# Designing a minibinder against a RidA family protein

The target is a RidA family protein from Actinomadura sp.

Target sequence: MAAEIIRINPESLHETPGYHHITVAEAGRTAHLAGQCPLDRSGSLVGPGSIEAQVDQVVENALAALAAVEARPQDVVRSVIYVRSDDREDLSTAWSRLTASDLGPAFTSASTLLGVAQLGFPGQLVEVDLTAALPG

Starting minibinder sequence: HETAYEVARRVIAAARELDPELFDEGEDAPYSIYEISFRAKRGPDGRVAEASLTVYYFDDNEGTNRSATFYFALDEDGNLNLLDIVRR

Computed backbone of the complex, before any changes:
């Protein structure tokens, strides 16, 4: 039930663009996903040079990982988004594409968006790290 | 003083009593809740004085995403008093 995950924005904190400052889940099972990368099932990079194409593959992979533990995007309580770039516009592009996708409800949770110098796979521009609360 | 989370739990329970169909989880339930968002404002004494709960859901009959916001005041004894329900 969605009521067991409560999203809270205290009045004392700044307004947010879609995420919440705080996500609270009841004690229970937690799924910690490995960072999802823009690789297809064979391990090949999808969308070289394109943040949006790489986001789309990451979304597909994240949805598959969540489904494997019977979690839904709205069951996500914490997200970290890594974008290989020193340009804020690239961060904005990744955020907009993620929030508009079928994974979008995950990003109403407590979320962090970072530009980083490098990611682990050659050509990788995006990585998404999710934590989900599982129903008891 | 109650934490924001403690007030949120009480507010959700109150909203469930006010609109039990919205929170119905049965097989034929007409609504699918996908997010519950809570806001609280503390008064000068540090206690929560006002709170709102927004329930975002998919209306299976209309095929659309909708929301309901429940606005409450808390009195000096901590009792919740419904101020309004805004549906979109």
């Amino acid at each position: 039930m969605a009521a067991e995950i409560i999203r809270i924005n205290p009045e004392s904190l700044h307004e947010t663009p879609g995420y919440h400052h705080i996500t609270v889940a009841e004690a229970g099972r937690t799924a910690h996903l490995a960072g999802q990368c823009p690789l297809d099932r064979s391990g090949s990079l999808v969308g070289p040079g394109s943040i949006e194409a790489q986001v789309d593959q990451v979304v597909e992979n994240a949805l598959a990982a969540l489904a494997a533990v019977e979690a839904r995007p709205q069951d996500v309580v914490r997200s970290v988004i890594y974008v290989r770039s020193d340009d804020r516009e690239d961060l904005s592009t990744a955020w907009s594409r993620l929030t508009a996708s079928d994974l979008g409800p995950a990003f109403t949770s407590a979320s962090t968006l970072l530009g980083v110098a490098q990611l682990g796979f050659p050509g990788q521009l995006v990585e998404v790290d999710l934590t989900a609360a599982l129903p008891g | 003083h109650e934490t924001a989370y403690e007030v949120a739990r009480r507010v959700i329970a109150a909203a469930r009593e006010l609109d039990p169909e919205l929170f119905d989880e049965g097989e034929d339930a007409p609504y699918s809740i996908y997010e519950i968002s809570f806001r609280a404002k503390r008064g000068p004494d540090g206690r929560v004085a006002e709170a709102s709960l927004t329930v975002y859901y998919f209306d299976d009959n209309e095929g659309t995403n909708r929301s309901a916001t429940f606005y409450f005041a808390l009195d000096e004894d901590g009792n919740l008093n419904l101020l309004d329900i805004v549906r979109r």

Every structure and binding outcome here is a computed prediction, with no measured affinity behind it.

## 1. R9H+A40L+K41R

What does R9H+A40L+K41R do to the starting binder, our first reference? The modelled interaction gets weaker. In the reference, R9 on the first helix forms a salt bridge with target E26, while A40 and K41 on the first strand lie against target E11. The mutant cannot be placed reliably, so its contacts are unknown. Mostly uncharged histidine may fail to sustain the bridge.

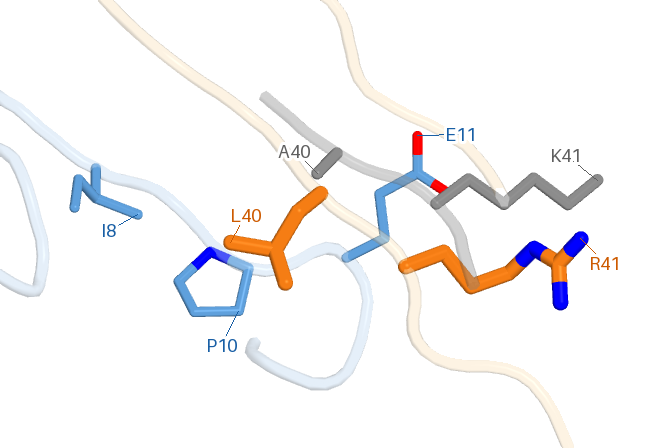
Binder mutations A40L and K41R near target I8, P10 and E11, with old side chains gray, new ones orange and target residues blue. Dashes in these pictures mark polar contacts in a single prediction; the text follows the consensus of the predictions, so the two can differ.

## 2. I36Y

How does the first strand take I36Y? This candidate comes out ahead in the prediction and becomes the reference. Binder I36 rested against target A3; the longer tyrosine meets E4 instead and keeps the backbone hydrogen bond to target R7. Binder E35 also gains a salt bridge with R7, so the benefit may be partly indirect.

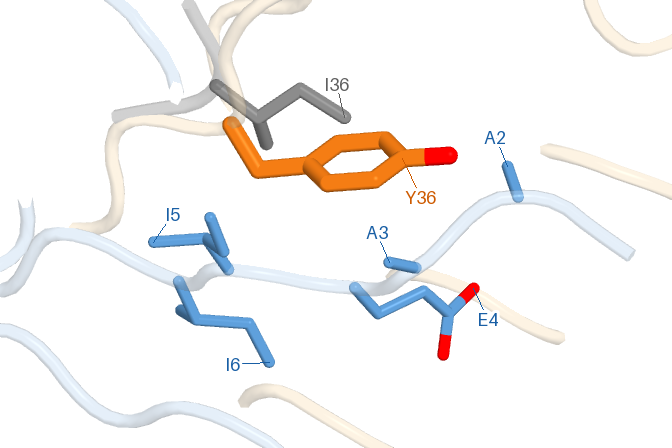
Binder mutation I36Y beside target A2 through I6.

## 3. I12Y+E25I+R39L

What follows from I12Y+E25I+R39L, spanning helix, loop and strand? The modelled interaction gets much weaker. In the reference, binder I12 leans on target I6, loop residue E25 has no lasting partner, and R39 pairs with target E15. Leucine cannot form that salt bridge, though without a dependable model of the mutant, no single mutation can be blamed.

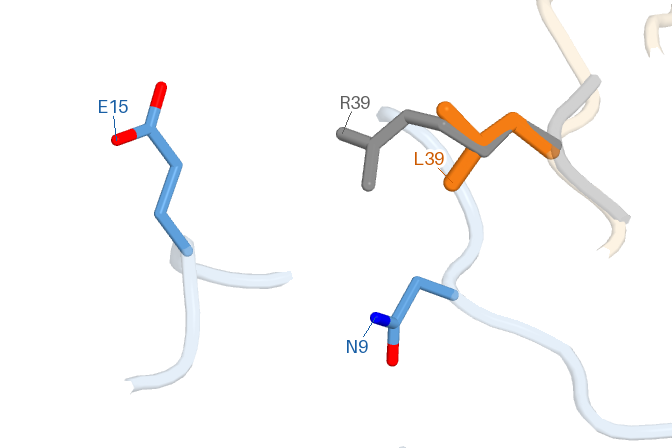
Binder mutation R39L with target N9 and E15.

## 4. R9Y+S37Q

Where does R9Y+S37Q leave the design? It falls far behind in the prediction, with no clear binding arrangement. Tyrosine removes the charge that binder R9 offers target E26. On the strand, S37 hydrogen-bonds to target H20, and glutamine may be too long for that spacing. Either change could matter.

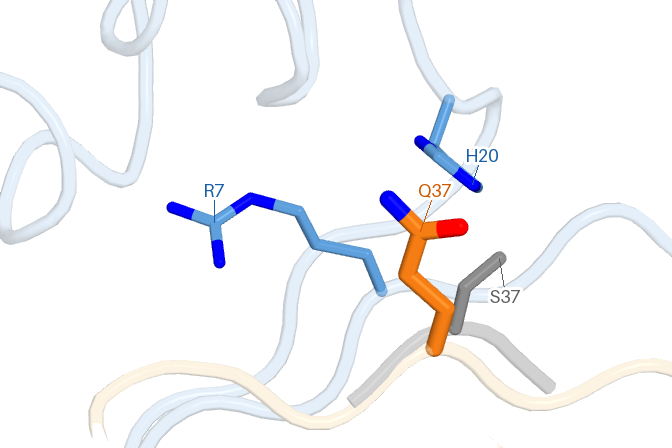
Binder mutation S37Q with target R7 and H20.

## 5. E35R+Y36F+K41E

How does E35R+Y36F+K41E, all on the first strand, compare? The modelled interaction is far weaker, and the binder's placement becomes uncertain. Binder E35 normally pairs with target R7 and hydrogen-bonds to T108, while K41 lies against target E11. Both charge reversals could bring like charges together. Any effect of removing the binder's Y36 hydroxyl is hidden among them.

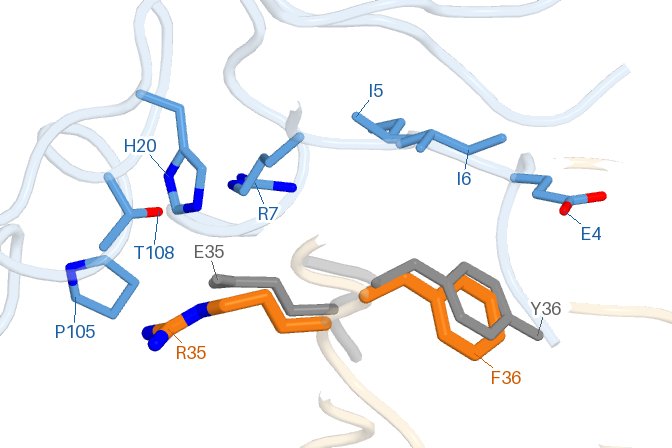
Binder mutations E35R and Y36F among target residues including E4, R7, H20 and T108.

## 6. Y5F+E25A

What happens when Y5F+E25A trims a helix residue and a loop residue? The candidate comes out behind in the prediction. Binder Y5 covers target I6, I8 and V24, whereas phenylalanine keeps only I6 and V24. Neither glutamate nor alanine at binder position 25 holds a regular contact, which suggests, without proving, that the tyrosine matters more.

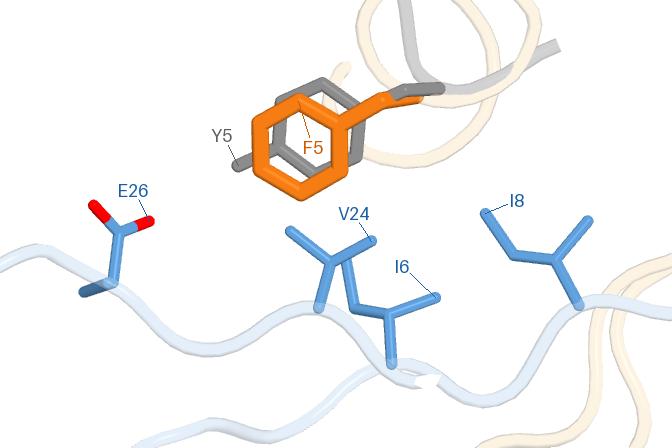
Binder mutation Y5F with target I6, I8, V24 and E26.

## 7. F38L

What about F38L alone? The modelled interaction weakens sharply. In the reference, binder F38 sits against target I8, and its backbone hydrogen-bonds to target R7 and N9, pairing the two strands. Leucine is also hydrophobic but smaller, and may fit these particular surroundings less well. The mutant's position is too uncertain to tell.

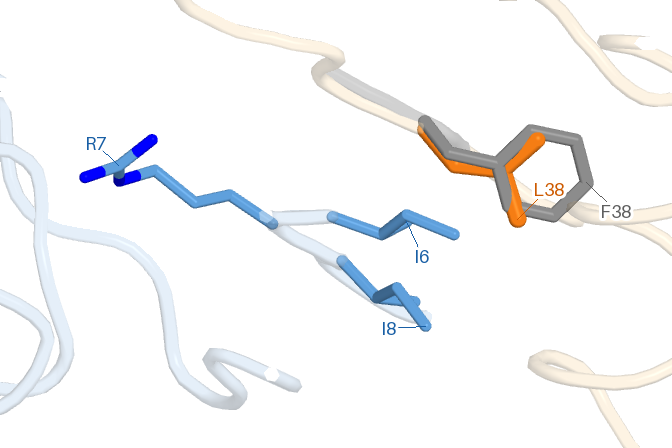
Binder mutation F38L facing target I6, R7 and I8.

## 8. R39Y+K41R+R42V

How does the end of the strand respond to R39Y+K41R+R42V? The prediction puts this candidate well behind, without settling where it sits. Binder K41 contacts target E11 in the reference, and R42 only grazes it. The clearest chemical loss is binder R39's salt bridge with target E15, although that mutation is not isolated.

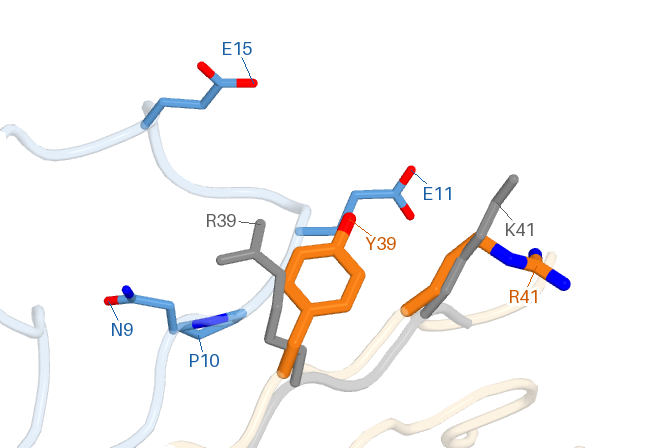
Binder mutations R39Y and K41R near target N9, P10, E11 and E15.

## 9. A4F+A8V+A40E

What comes of enlarging three alanines with A4F+A8V+A40E? A much weaker modelled interaction results, with no trustworthy structure. On the binder's helix, A4 brushes target I8 and A8 touches target I6; on its strand, A40 makes a backbone hydrogen bond with target E11. Added bulk could crowd the helix contacts, and the new glutamate could repel E11.

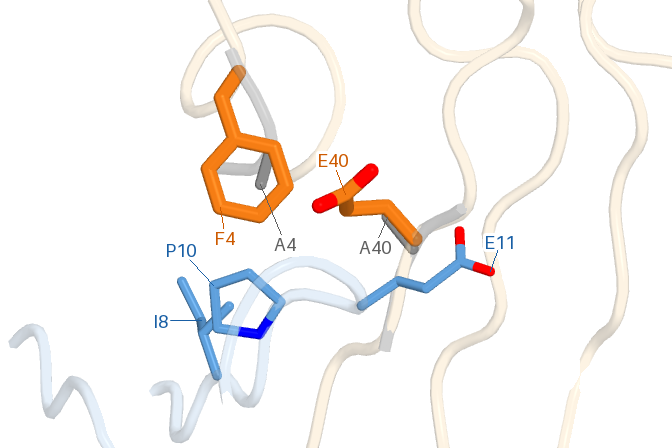
Binder mutations A40E and A4F around target I8, P10 and E11.

## 10. R9L+I12Y+R39Y

How does R9L+I12Y+R39Y fare? It comes out far behind in the prediction. The binder gives up the arginines that pair with target E26 and E15, and a bulky ring replaces the isoleucine against target I6. Losing both salt bridges is a plausible cause, but no reliable arrangement emerges to check.

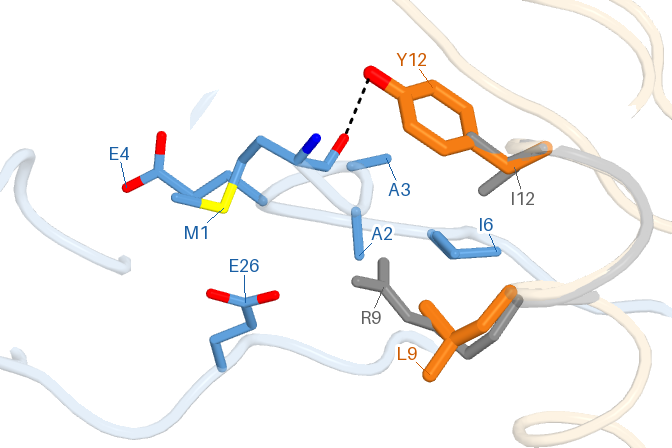
Binder mutations I12Y and R9L near target residues including E4, I6 and E26.

## 11. E35D+R39H

What is the effect of E35D+R39H? The modelled interaction becomes much weaker and its geometry unclear. Both replacements resemble the originals but are shorter. Aspartate may not span binder E35's distance to target R7 and T108, and histidine lacks the reach and steady charge that binder R39 brings to target E15.

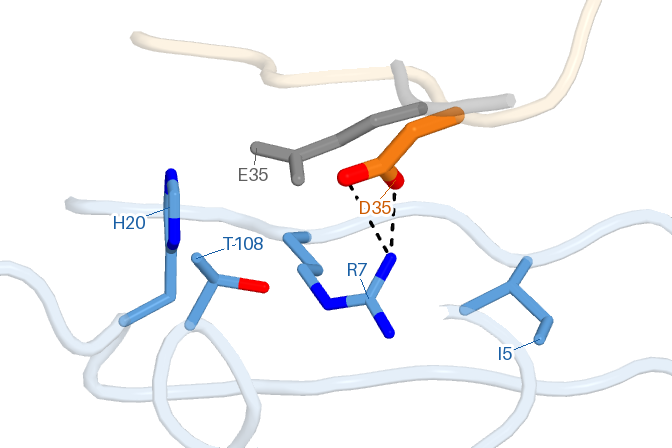
Binder mutation E35D with target I5, R7, H20 and T108.

## 12. E35A+K41Y

Where does E35A+K41Y land? Far behind the reference in the prediction, again without a settled placement. Alanine can offer neither a salt bridge to target R7 nor a side-chain hydrogen bond to T108. Tyrosine also removes the binder's positive charge beside target E11, so the two effects cannot be separated.

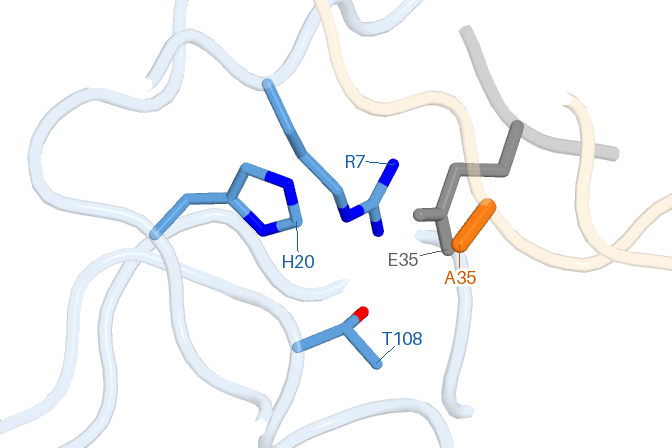
Binder mutation E35A with target R7, H20 and T108.

## 13. A4M+Y34I

What does A4M+Y34I do across helix and strand? The modelled interaction gets stronger, and this candidate becomes the reference. Binder A4 hardly reached target I8, whereas flexible methionine extends to target P10. Binder I34 meets target Q74, as the tyrosine did. The added hydrophobic contact may explain the gain, but neither mutation is tested alone.

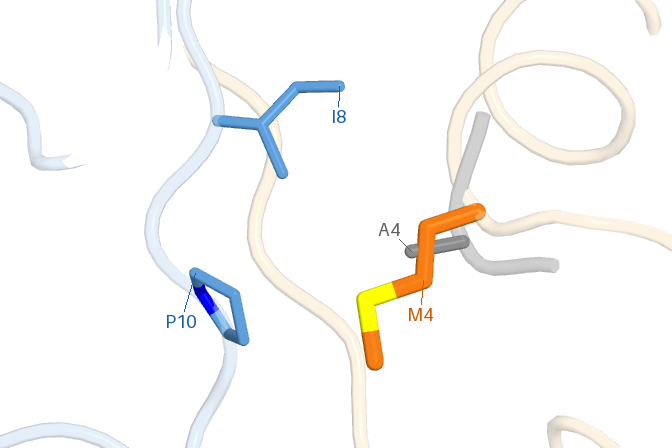
Binder mutation A4M with target I8 and P10.

## 14. A8G

What difference does A8G make in the helix? The modelled interaction stays about the same, so the reference stands. Glycine gives up most of the alanine's contact with target I6, while binder F38 now touches that residue. One contact may be compensating for the other.

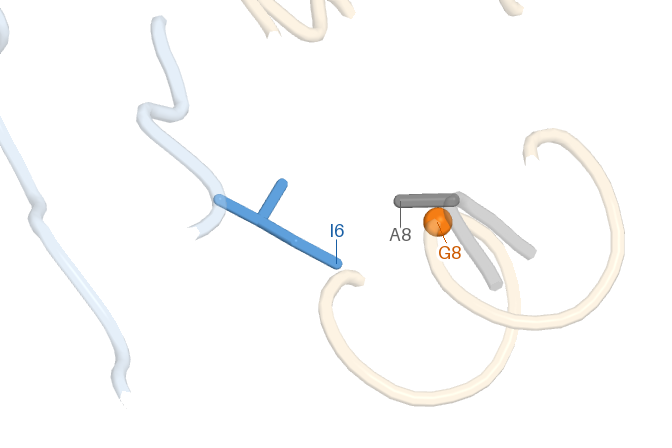
Binder mutation A8G beside target I6.

## 15. E35D

How does E35D behave by itself? The candidate drops far behind in the prediction, and its placement is unreliable. Aspartate keeps the negative charge but is one carbon shorter. Binder position 35 therefore appears to need glutamate's reach to lie along target R7, pair with it and hydrogen-bond to T108.

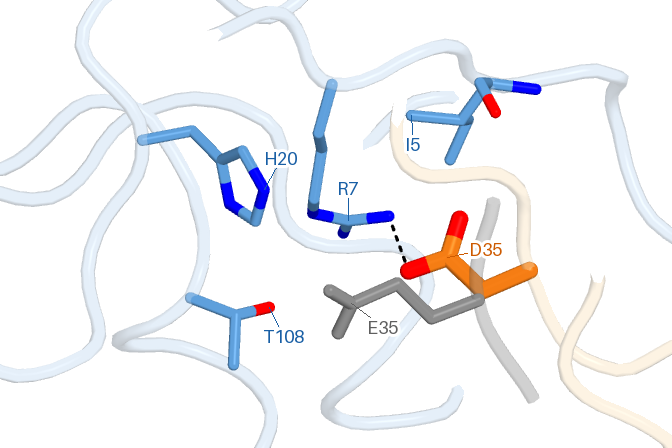
Binder mutation E35D among target I5, R7, H20 and T108.

## 16. A8G+G26S+F38L

What happens with A8G+G26S+F38L together? The modelled interaction gets stronger, making this the reference. Binder L38 keeps phenylalanine's contact with target I8 and its backbone bonds to R7 and N9. Binder G8 only skims target I6, loop position 26 stays without a steady partner, and M4 gains contact with target I8.

F38L alone fell far behind in the prediction, but that was before A4M+Y34I, and A8G alone changed little. Leucine's fit thus seems to depend on its surroundings, though the contacts do not reveal which change makes the difference.

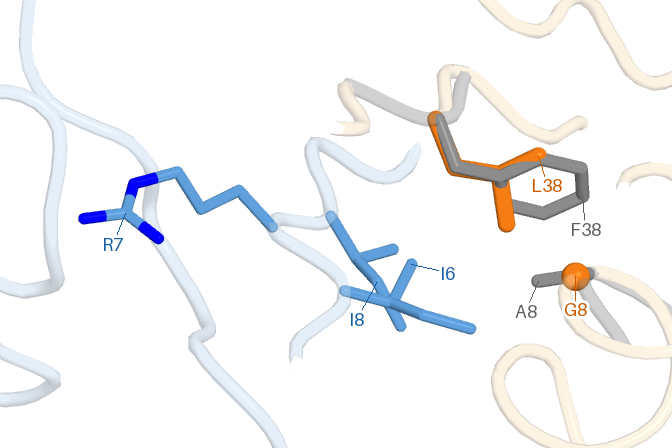
Binder mutations F38L and A8G with target I6, R7 and I8.

## The resulting design

The best design is candidate 16, carrying A4M+A8G+G26S+Y34I+I36Y+F38L. It comes out far ahead of the start in the prediction, with a confidently modelled interface.

Its sequence: HETMYEVGRRVIAAARELDPELFDESEDAPYSIIEYSLRAKRGPDGRVAEASLTVYYFDDNEGTNRSATFYFALDEDGNLNLLDIVRR

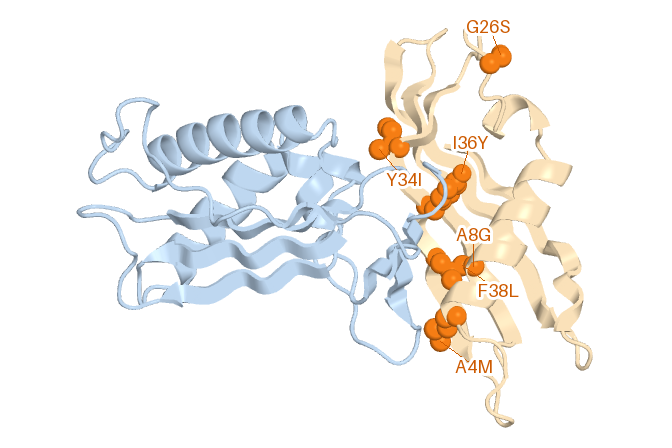
The whole final complex, with the target pale blue, the binder pale orange and side chains that differ from the start as orange spheres.

## What this target wants

The predictions favor a binder strand that pairs with the target's backbone, joining binder positions 36, 38 and 40 to target R7, N9 and E11. Along it they favor glutamate at 35 for target R7 and T108, serine at 37 for H20, arginine at 39 for E15 and lysine at 41 beside E11. Tyrosine is preferred to isoleucine at 36, and either serves at 34 against target Q74.

On the binder's helix, they favor M4, Y5 and I12 covering the hydrophobic patch of target I6, I8, P10 and V24, with R9 reaching target E4 and E26. Position 8 accommodates alanine or glycine. Position 38 suits a hydrophobic side chain against target I8, with leucine favored only alongside other changes.

The clearest thing to avoid is shortening binder E35. The predictions also discourage reversing interface charges or replacing binder R9 and R39, although that evidence comes only from combined mutations.